Scientist: One lysine in a loop of the target catches the eye, because two neighbouring acidic residues of the binder both pair with it. What are the two proteins?

Colleague: The target is a DUF4867 domain-containing protein from Bacillota, and the binder is a nanobody. Every pose and every verdict on binding here comes out of structure prediction; none has been measured.

Scientist: Here are the starting sequences, numbered straight along each chain.

Target: MTITKENELKVRDLISPKGSRLAELNKLNPGLNIKDVRENSFIKYGRLIENYDLSVISNYLKEKTEIPERGNTYQPDLAALAGSQIKKDLENDFYGEMPIEIGYCNGKNQHLGALEYHKGAEINIAVTDLILLLGKVQDIENGKYNSENVEAFYLKKGTIVEIYGTTLHFAPCKVEKAGFKCAVILPDQTNLALEKSKNDDFLFAKNKWLLAHPENKRMIEKGAKAAIYGPNIKIEI
Starting binder: QVQLVESGGGLVQAGGSLRLSCAASGSIQPILVMGWYRQAPGKQRELVAAINDEGYTIYADSVKGRFTLSRDNAKNTVYLQMNSLKPEDTAVYYCNVPTTRRYWGQGTQVTVSS

Here is the predicted structure of the unmutated complex.
């Protein structure tokens, strides 16, 4: 089925129509080329999860979690959801009988700051609108990552994505003054403190490999490798 | 995977109206863009109308003012209200999702008699 060049341009205008929030964000952030996560460019980083109803998780975050006044709050494993049927369904099907944790990251972050990856997929549920700043581990060269390789994706609330294990990511960025809420589902024990000595400079916590931007002094003081160069991307809202 | 099911086609006299529906199944998340294309015998498939998840629309010049596209995000369903139909509107109408993977319905015949 062929679509004419004119029709392709018209359909592109619908993805970010004049007056939409995405168009406004791109006006405020010239050069970022922020895309809707439902566009083709996202498939190198992950996929939309279209066959699970995760509303139990998103409703819990809406009603029972707060956005902190400053910074971010990360809770890796919510006790309230530990016995839930949705956790069992995700473990038994999506994660192939491997144990998982269901948690969240809520906050007011606006900077790239750092990039991390995990052995195993992460599920994110946008409980509010938010931006993800994403990269690929394949773009780490000589132990360094150029932040100009980051792509920005806008997630409308209700969007559910899988982020592949090779996808560099960090905290979401807010797109509204109130901040963001994001569910985070990972293999069990992710982010727990390491117990053994390590040889990998990026290995930061159990199942967490982390590259920090030099401007993220707090993470560097905690032992993160300063390995990102280029701008510390900031999302203007 | 996403499946598209069109309905509402048929035979109508010039000046009449039809309402086409396209329901997308296989996804619980709102689809970013849904649209209608049509193909008359011997012609290329052309855009009729498309709508995004926020209700922004575009229309082909030949249907502006006569056709109205709307959607129900909770049902992932779009509706094409076709008024003041002309014989030139005779075509197979296809529902389409032109995002990461192009999905097409099987089409529904609209025939406008003079």
């Amino acid at each position: 089925m062929t679509i004419t060049k004119e029709n392709e341009l018209k359909v592109r205008d619908l993805i970010s129509p004049k007056g939409s929030r995405l168009a406004e964000l791109n006006k405020l952030n010239p050069g970022l080329n922020i895309k809707d996560v439902r566009e083709n460019s996202f498939i190198k980083y992950g996929r939309l999860i279209e066959n699970y109803d995760l509303s139990v998780i998103s409703n819990y975050l809406k009603e029972k979690t707060e956005i902190p006044e400053r910074g971010n709050t990360y809770q890796p494993d919510l006790a309230a959801l530990a016995g839930s049927q949705i956790k069992k369904d995700l473990e038994n099907d999506f994660y192939g009988e491997m144990p998982i944790e269901i948690g969240y990251c809520n906050g007011k972050n606006q900077h790239l700051g750092a990039l991390e990856y995990h052995k195993g997929a992460e599920i994110n549920i946008a409980v509010t609108d938010l931006i993800l700043l994403l990269g690929k581990v394949q773009d780490i060269e000589n132990g360094k990552y150029n932040s100009e390789n980051v792509e920005a994706f806008y997630l409308k609330k209700g969007t559910i994505v899988e982020i592949y294990g090779t996808t560099l990511h960090f905290a979401p960025c807010k797109v509204e003054k109130a901040g963001f809420k994001c569910a985070v589902i990972l293999p069990d024990q992710t982010n727990l403190a390491l117990e053994k000595s390590k040889n990998d400079d990026f290995l930061f916590a159990k199942n967490k490999w982390l590259l920090a931007h030099p401007e993220n002094k707090r993470m560097i003081e905690k032992g993160a490798k300063a390995a990102i160069y280029g701008p510390n991307i900031k999302i203007e809202i | 995977q996403v499946q598209l099911v069109e309905s509402g086609g048929g035979l109508v006299q010039a000046g009449g109206s039809l309402r086409l529906s396209c329901a997308a199944s296989g996804s619980i998340q709102p689809i970013l863009v849904m649209g209608w294309y049509r193909q008359a015998p011997g012609k290329q498939r052309e855009l009729v109308a498309a709508i995004n998840d926020e209700g922004y629309t575009i229309y082909a010049d030949s249907v502006k003012g006569r056709f109205t596209l709307s959607r129900d995000n909770a049902k992932n369903t779009v509706y094409l209200q076709m008024n003041s139909l002309k014989p030139e509107d005779t075509a197979v109408y296809y529902c389409n999702v032109p995002t990461t993977r192009r999905y097409w319905g099987q089409g529904t015949q609209v025939t406008v008699s003079s």

So the lysine is the target's Lys156, and the binder's acids are Asp53 and Glu54 in CDR2. What surrounds them?

Colleague: CDR2 also lies along a target helix carrying Lys10, Val11 and Leu14, where the binder's Asn52 hydrogen-bonds to the backbone of Leu14. CDR1 runs beside target residues 49 to 50 and 159 to 160, with the binder's Gln29 bonding to the backbone of Ile49 and Ile160. This design is the first template.

Scientist: Start in CDR1, with Leu32 to Ile. Tighter or looser binding?

Colleague: Tighter, by prediction, so Ile32 joins the template. Leu32 touches the target's Ile15, Asp36 and Arg38; Ile32 touches Arg38 and Lys156. Nearby, Gln29 gains Leu48 and Pro30 gains Gly158 and Thr159, while Ser27, Ile28 and Pro30 each lose a hydrogen bond. The two side chains are equally greasy and alike in size, so the benefit may come from CDR1 resettling, though the contacts don't settle it.

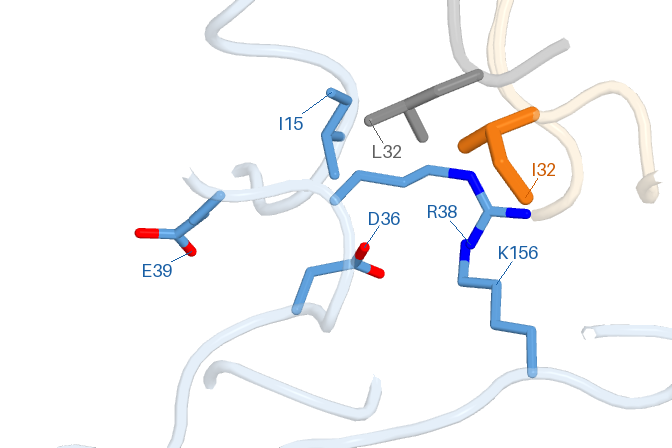
Leu32 to Ile, with the old side chain gray, the new one orange and target residues including Ile15, Arg38 and Lys156 blue. Each close-up shows one of several predicted models, with close polar atoms joined by dashes; some don't hold up in repeat predictions, and the text doesn't count them.

Scientist: Ala50 in CDR2 sits near the target's Val11 and Leu14 with hardly any contact. Is the interaction likely to be reinforced by Ala50 to Ile?

Colleague: No, it is likely to be badly undermined, so Ala50 stays. The model finds no dependable pose for this variant, which leaves no new contacts to read. One inference is that the added bulk is hard to accommodate in this template.

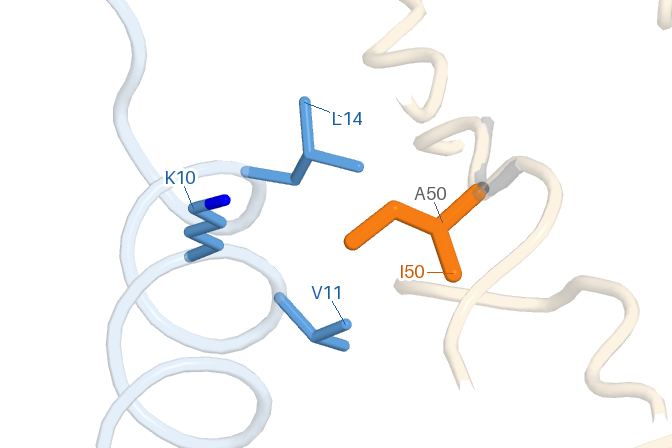
Ala50 to Ile, laid onto the earlier design's pose, with the target's Lys10, Val11 and Leu14.

Scientist: Now a triple variant: Gln29 to Phe, Asn52 to Phe and Arg102 to Asn, the last in CDR3. If these were the only differences from the template, would binding remain the same?

Colleague: No, the prediction is a large decrease, and the template is unchanged. Gln29 and Asn52 both hydrogen-bond to target backbone, and Arg102 forms a salt bridge with the target's Glu8 and rests on Ile3. Phenylalanine's side chain cannot hydrogen-bond in that way, and asparagine has no charge, which may be why the pose becomes unreliable. The blame can't be divided among the three.

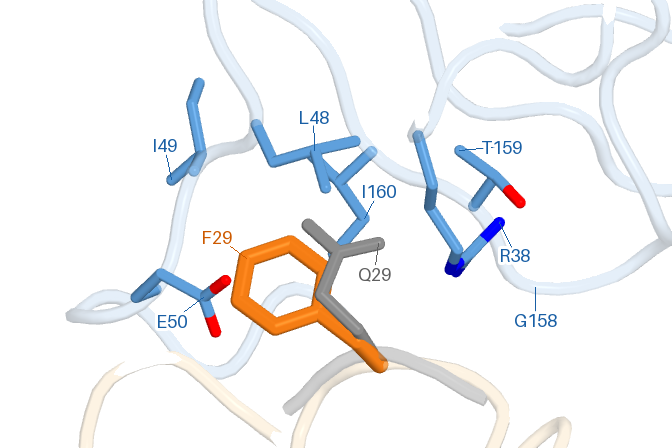
Gln29 to Phe, laid onto the earlier design's pose, with target residues including Leu48, Ile49 and Ile160.

Scientist: Suppose Tyr56 to Asp were present in CDR2. Would this become a poorer binder?

Colleague: Yes, a poorer one is expected, and Tyr56 stays. The tyrosine lies against the target's Pro17 and Gly19 and hydrogen-bonds to the backbone of Gly19; the aspartate keeps only Pro17. Glu54 also loses its salt bridge with Lys156. Probably a small charged side chain can't replace the tyrosine's broad aromatic surface.

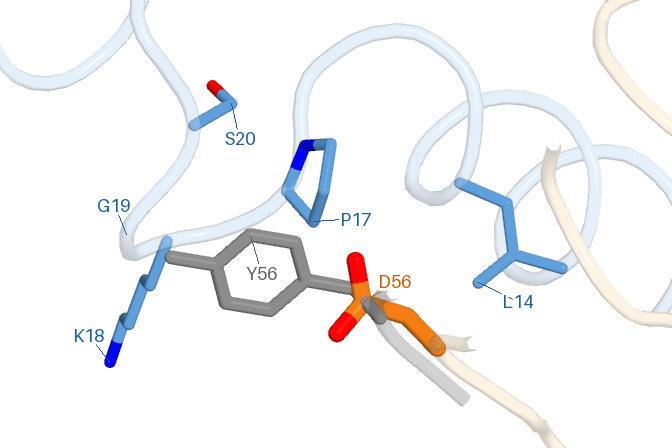
Tyr56 to Asp, with target residues including Leu14, Pro17 and Gly19.

Scientist: How would you describe the impact of Arg102 to Gly, taken alone?

Colleague: Negligible, most likely, so the template keeps its arginine. Glycine has no side chain to touch the target, so the salt bridge with Glu8 and the contact with Ile3 both vanish. The inference is that this charge pair adds little to the predicted binding.

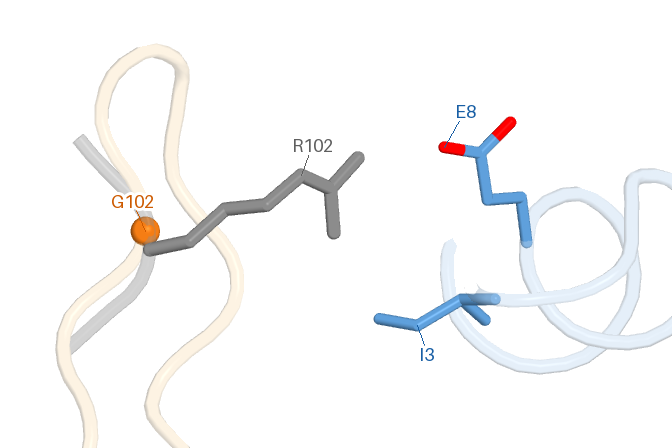
Arg102 to Gly, with the target's Ile3 and Glu8.

Scientist: Next door in CDR3, Arg101 to Pro. Tighter or looser?

Colleague: Tighter, according to the prediction, and Pro101 enters the template. Yet neither the arginine nor the proline has a steady contact with the target, and the one change listed is a loss: Ile32 no longer touches Lys156. The contacts don't explain this gain.

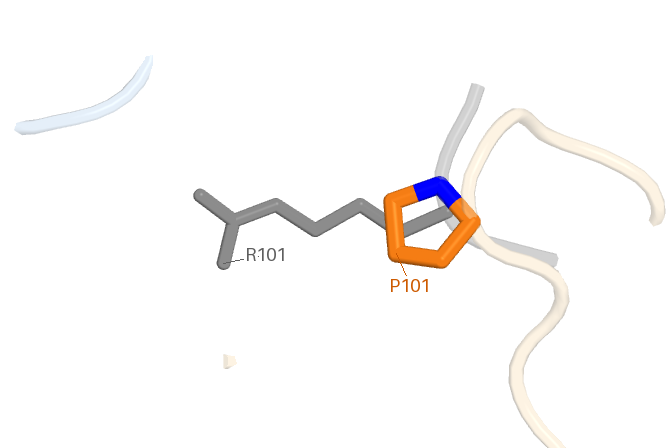
Arg101 to Pro, where no target residue is close enough to be drawn.

Scientist: A pair next: Pro30 to Gln in CDR1 with Arg102 to Trp in CDR3. Is the interaction likely to be reinforced?

Colleague: No, the model expects it to be severely undermined, and neither replacement is kept. Pro30 rests on the target's Gly158 and Thr159, and Arg102 has its contacts with Glu8 and Ile3. No trustworthy pose emerges for the variant. Since glycine at 102 costs almost nothing, the lost salt bridge is an unlikely culprit; the polar Gln30, the bulky Trp102 or both may be at fault.

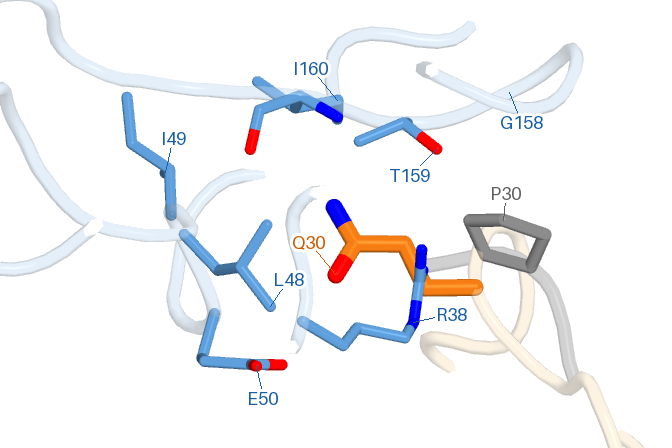
Pro30 to Gln, laid onto the earlier design's pose, with target residues including Gly158 and Thr159.

Scientist: Take Arg102 to Gly again, now that the template has Pro101. If that were the only difference, would binding remain the same?

Colleague: Yes, it is predicted to stay about the same, and Arg102 remains. The glycine again gives up Ile3 and the salt bridge with Glu8. That fits the earlier inference that the arginine is dispensable.

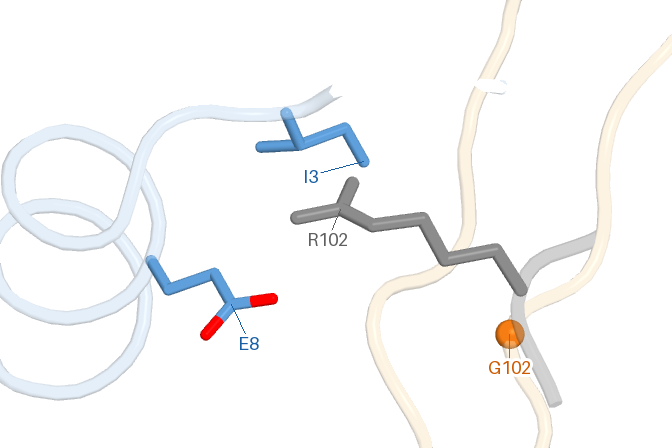
Arg102 to Gly in the template carrying Pro101, with the target's Ile3 and Glu8.

Scientist: And Ala50 to Ile in this same template. Would its presence make a poorer binder?

Colleague: Yes, a poorer one by prediction, so Ala50 stays. This time there is a pose to read: Ile50 touches the target's Lys10, Val11 and Leu14. In exchange, Leu47 loses Val11, Asp53 loses its packing against Lys156 and Glu54 loses Ser20. The larger side chain may be making its contacts at its neighbours' expense.

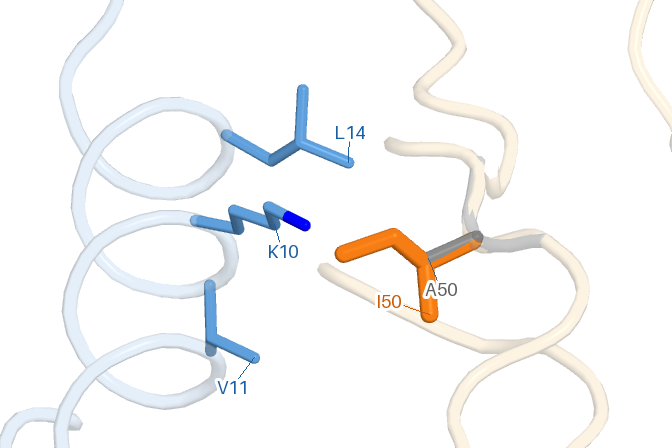
Ala50 to Ile, with the old binder laid onto the new pose and the target's Lys10, Val11 and Leu14.

Scientist: What about the impact of Ala50 to Leu?

Colleague: Negative, most likely, and the alanine is retained. Leu50 rests on Leu14 of the target. CDR3 picks up contacts with Ile15, Arg38 and Glu50, but Pro30 loses Thr159, Leu47 loses Val11 and Asp53 again loses its packing on Lys156. As with isoleucine, added bulk at 50 seems to disturb what surrounds it.

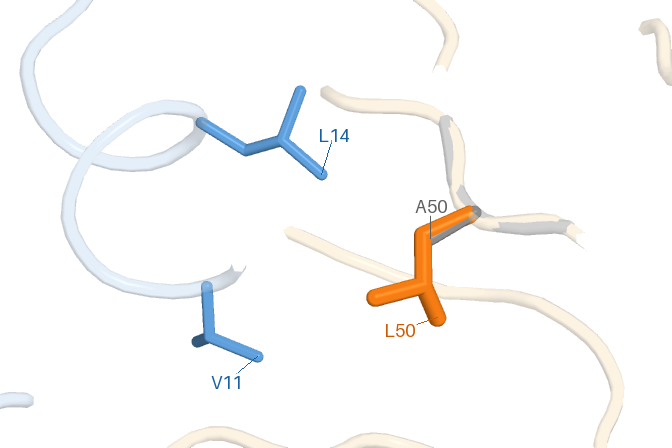
Ala50 to Leu, with the old binder laid onto the new pose and the target's Val11 and Leu14.

Scientist: Another triple: Ile28 to Val in CDR1, with Asn52 to Phe and Tyr56 to Phe in CDR2. Tighter or looser?

Colleague: Far looser, the model predicts, so all three are dropped. Ile28 sits against the target's Glu50, Tyr52 and Asp53, Asn52 bonds to the backbone of Leu14, and Tyr56 covers Pro17, Gly19 and Ser20. The variant has no pose worth reading. Losing the Asn52 hydrogen bond is a plausible cause, but nothing here isolates it.

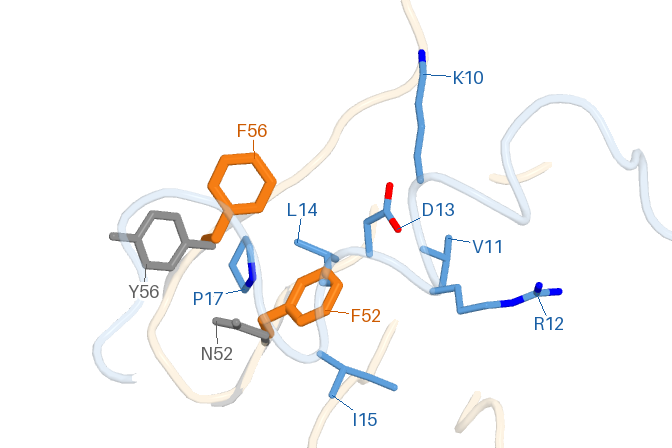
Tyr56 to Phe and Asn52 to Phe, laid onto the earlier design's pose, with target residues including Val11, Leu14 and Pro17.

Scientist: Then Ala50 to Ile, Tyr56 to Phe and Arg102 to Gly together. Is the interaction likely to be reinforced?

Colleague: Yes, likely reinforced, and all three enter the template. Phe56 keeps the contacts with Pro17, Gly19 and Ser20 but gives up the hydrogen bond to Gly19. Ile50 touches Lys10, Val11 and Leu14, while Gly102 touches nothing. Trp104 gains a hydrogen bond to the backbone of the target's Met1. The aromatic ring seems to matter more at 56 than the hydroxyl, but Phe56 isn't tested alone, so the gain belongs to the set.

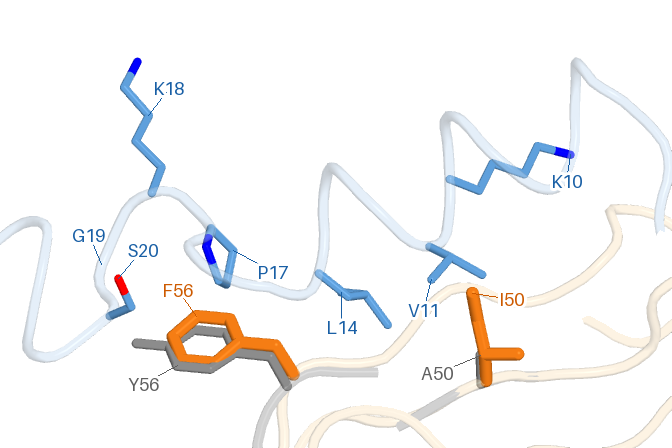
Tyr56 to Phe and Ala50 to Ile, with target residues including Val11, Leu14, Pro17 and Gly19.

Scientist: Back in CDR1, Ile28 to Pro. Would binding remain the same if only this changed?

Colleague: No, it would drop sharply in the prediction, so Ile28 stays. The isoleucine reaches the target's Glu50, Tyr52 and Asp53; the proline reaches only Glu50. Trp104 also loses its bond to Met1. Proline's smaller greasy surface may simply cover too little here.

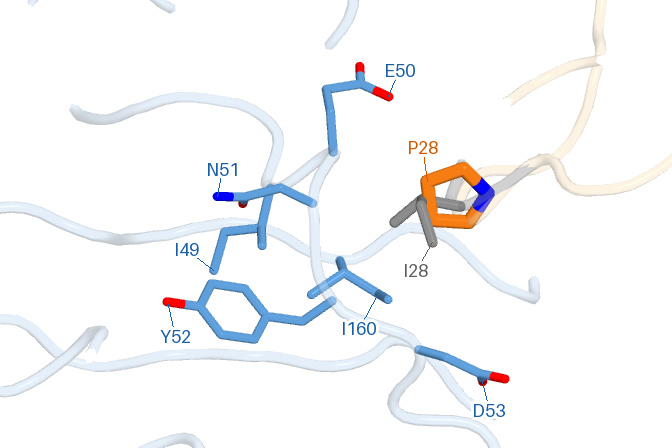
Ile28 to Pro, with target residues including Glu50, Tyr52 and Asp53.

Scientist: Suppose Val33 to Phe, Asn52 to Thr and Asp53 to Gln were all present. A poorer binder?

Colleague: Yes, a much poorer one is predicted, and none is adopted. Val33 nestles against the target's Val11 and Leu14, Asn52 holds the backbone of Leu14, and Asp53 pairs with Lys156. The pose can't be relied on. Neutral glutamine cannot form that salt bridge, which may contribute, but the three effects can't be separated.

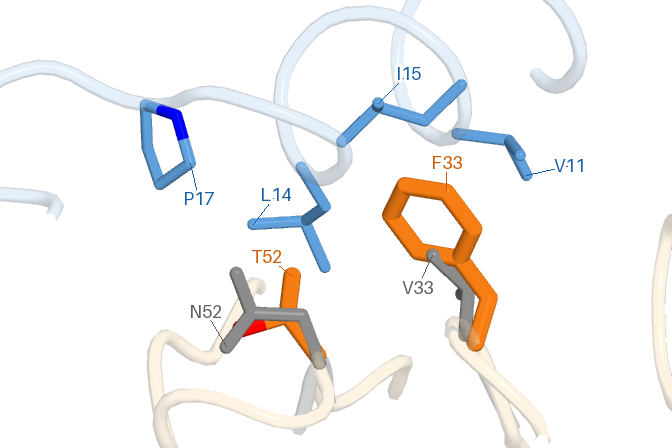
Val33 to Phe and Asn52 to Thr, laid onto the earlier design's pose, with target residues including Val11 and Leu14.

Scientist: How would you describe the impact of Gln29 to Ile, Asn52 to Thr and Phe56 to Leu in one variant?

Colleague: Strongly negative, most likely, so the template stands. Gln29 bonds to the backbone of Ile49 and Ile160, Asn52 to that of Leu14, and Phe56 covers Pro17, Gly19 and Ser20. Isoleucine can't hydrogen-bond through its side chain, and leucine isn't aromatic; either could weaken the fit. Again the model offers no firm pose, and no single replacement can be blamed.

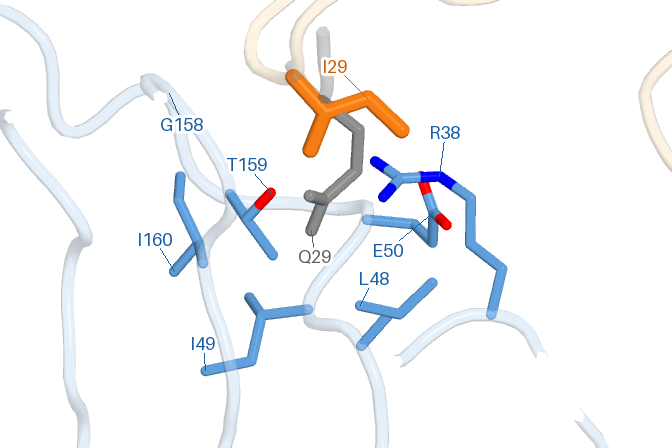
Gln29 to Ile, laid onto the earlier design's pose, with target residues including Leu48, Ile49 and Ile160.

Scientist: Two in CDR2: Ile50 to Phe and Ile58 to Leu. Tighter or looser?

Colleague: Tighter, by prediction, and both are carried forward. Phe50 rests on Val11 alone, whereas Ile50 also touches Lys10 and Leu14. Leu58 keeps Lys10 and Leu14 and adds Val11. Glu54 regains its salt bridge with Lys156, though Trp104 loses its bond to Met1. Greasy side chains suit Val11 and Leu14, but the pair can't be credited separately.

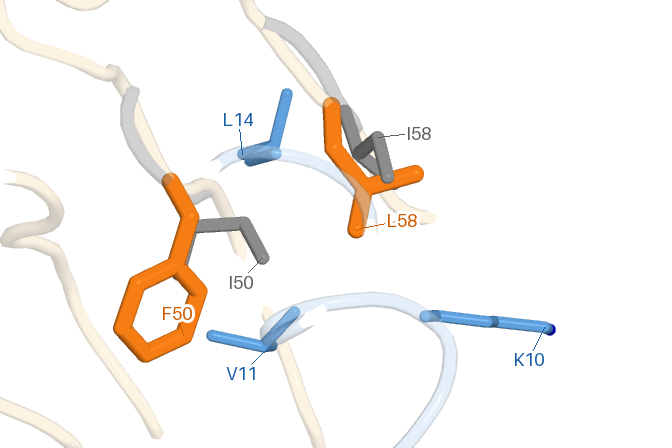
Ile58 to Leu and Ile50 to Phe, with the target's Lys10, Val11 and Leu14.

Scientist: Which design comes out on top?

Colleague: This last one, predicted to bind far better than the start. It carries Ile32, Phe50, Phe56, Leu58, Pro101 and Gly102.

Final binder: QVQLVESGGGLVQAGGSLRLSCAASGSIQPIIVMGWYRQAPGKQRELVAFINDEGFTLYADSVKGRFTLSRDNAKNTVYLQMNSLKPEDTAVYYCNVPTTPGYWGQGTQVTVSS

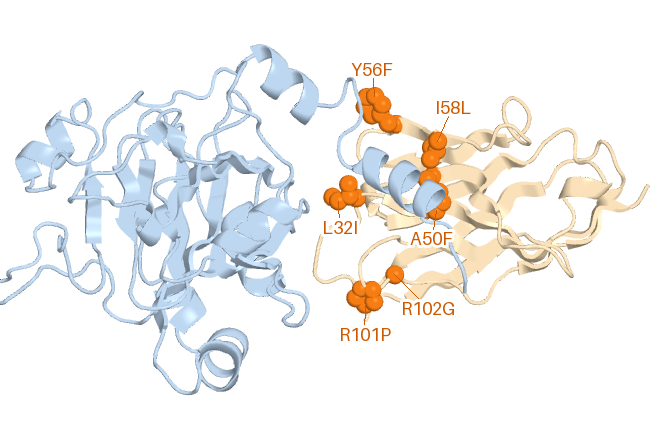
The whole final complex, target pale blue and binder pale orange, with the side chains that differ from the start as orange spheres.

Scientist: So what does this target want from a binder?

Colleague: The predictions favor a greasy CDR2 face against the target's Val11 and Leu14, with leucine at 58 and an aromatic at 56 over Pro17 and Gly19. Aspartate at 56 does worse even alone. Position 50 depends on context: isoleucine and leucine hurt as single replacements, yet isoleucine and then phenylalanine appear in improved combinations.

Scientist: And the polar positions?

Colleague: Keep Asp53 and Glu54 for Lys156, and Gln29 and Asn52 for the target's backbone. Every variant that alters Gln29, Asn52 or Asp53 fares far worse, but always with other replacements, so that advice is cautious. Glu54 is never replaced.

In CDR1, keep Ile28, since proline there is costly by itself, and prefer isoleucine to leucine at 32. Pro30 and Val33 are best left alone, though they too are altered only in company. In CDR3, proline at 101 helps for reasons the contacts don't show, and Arg102 can be glycine at little cost. Above all, avoid trading the polar side chains that hold the target's backbone for greasy ones.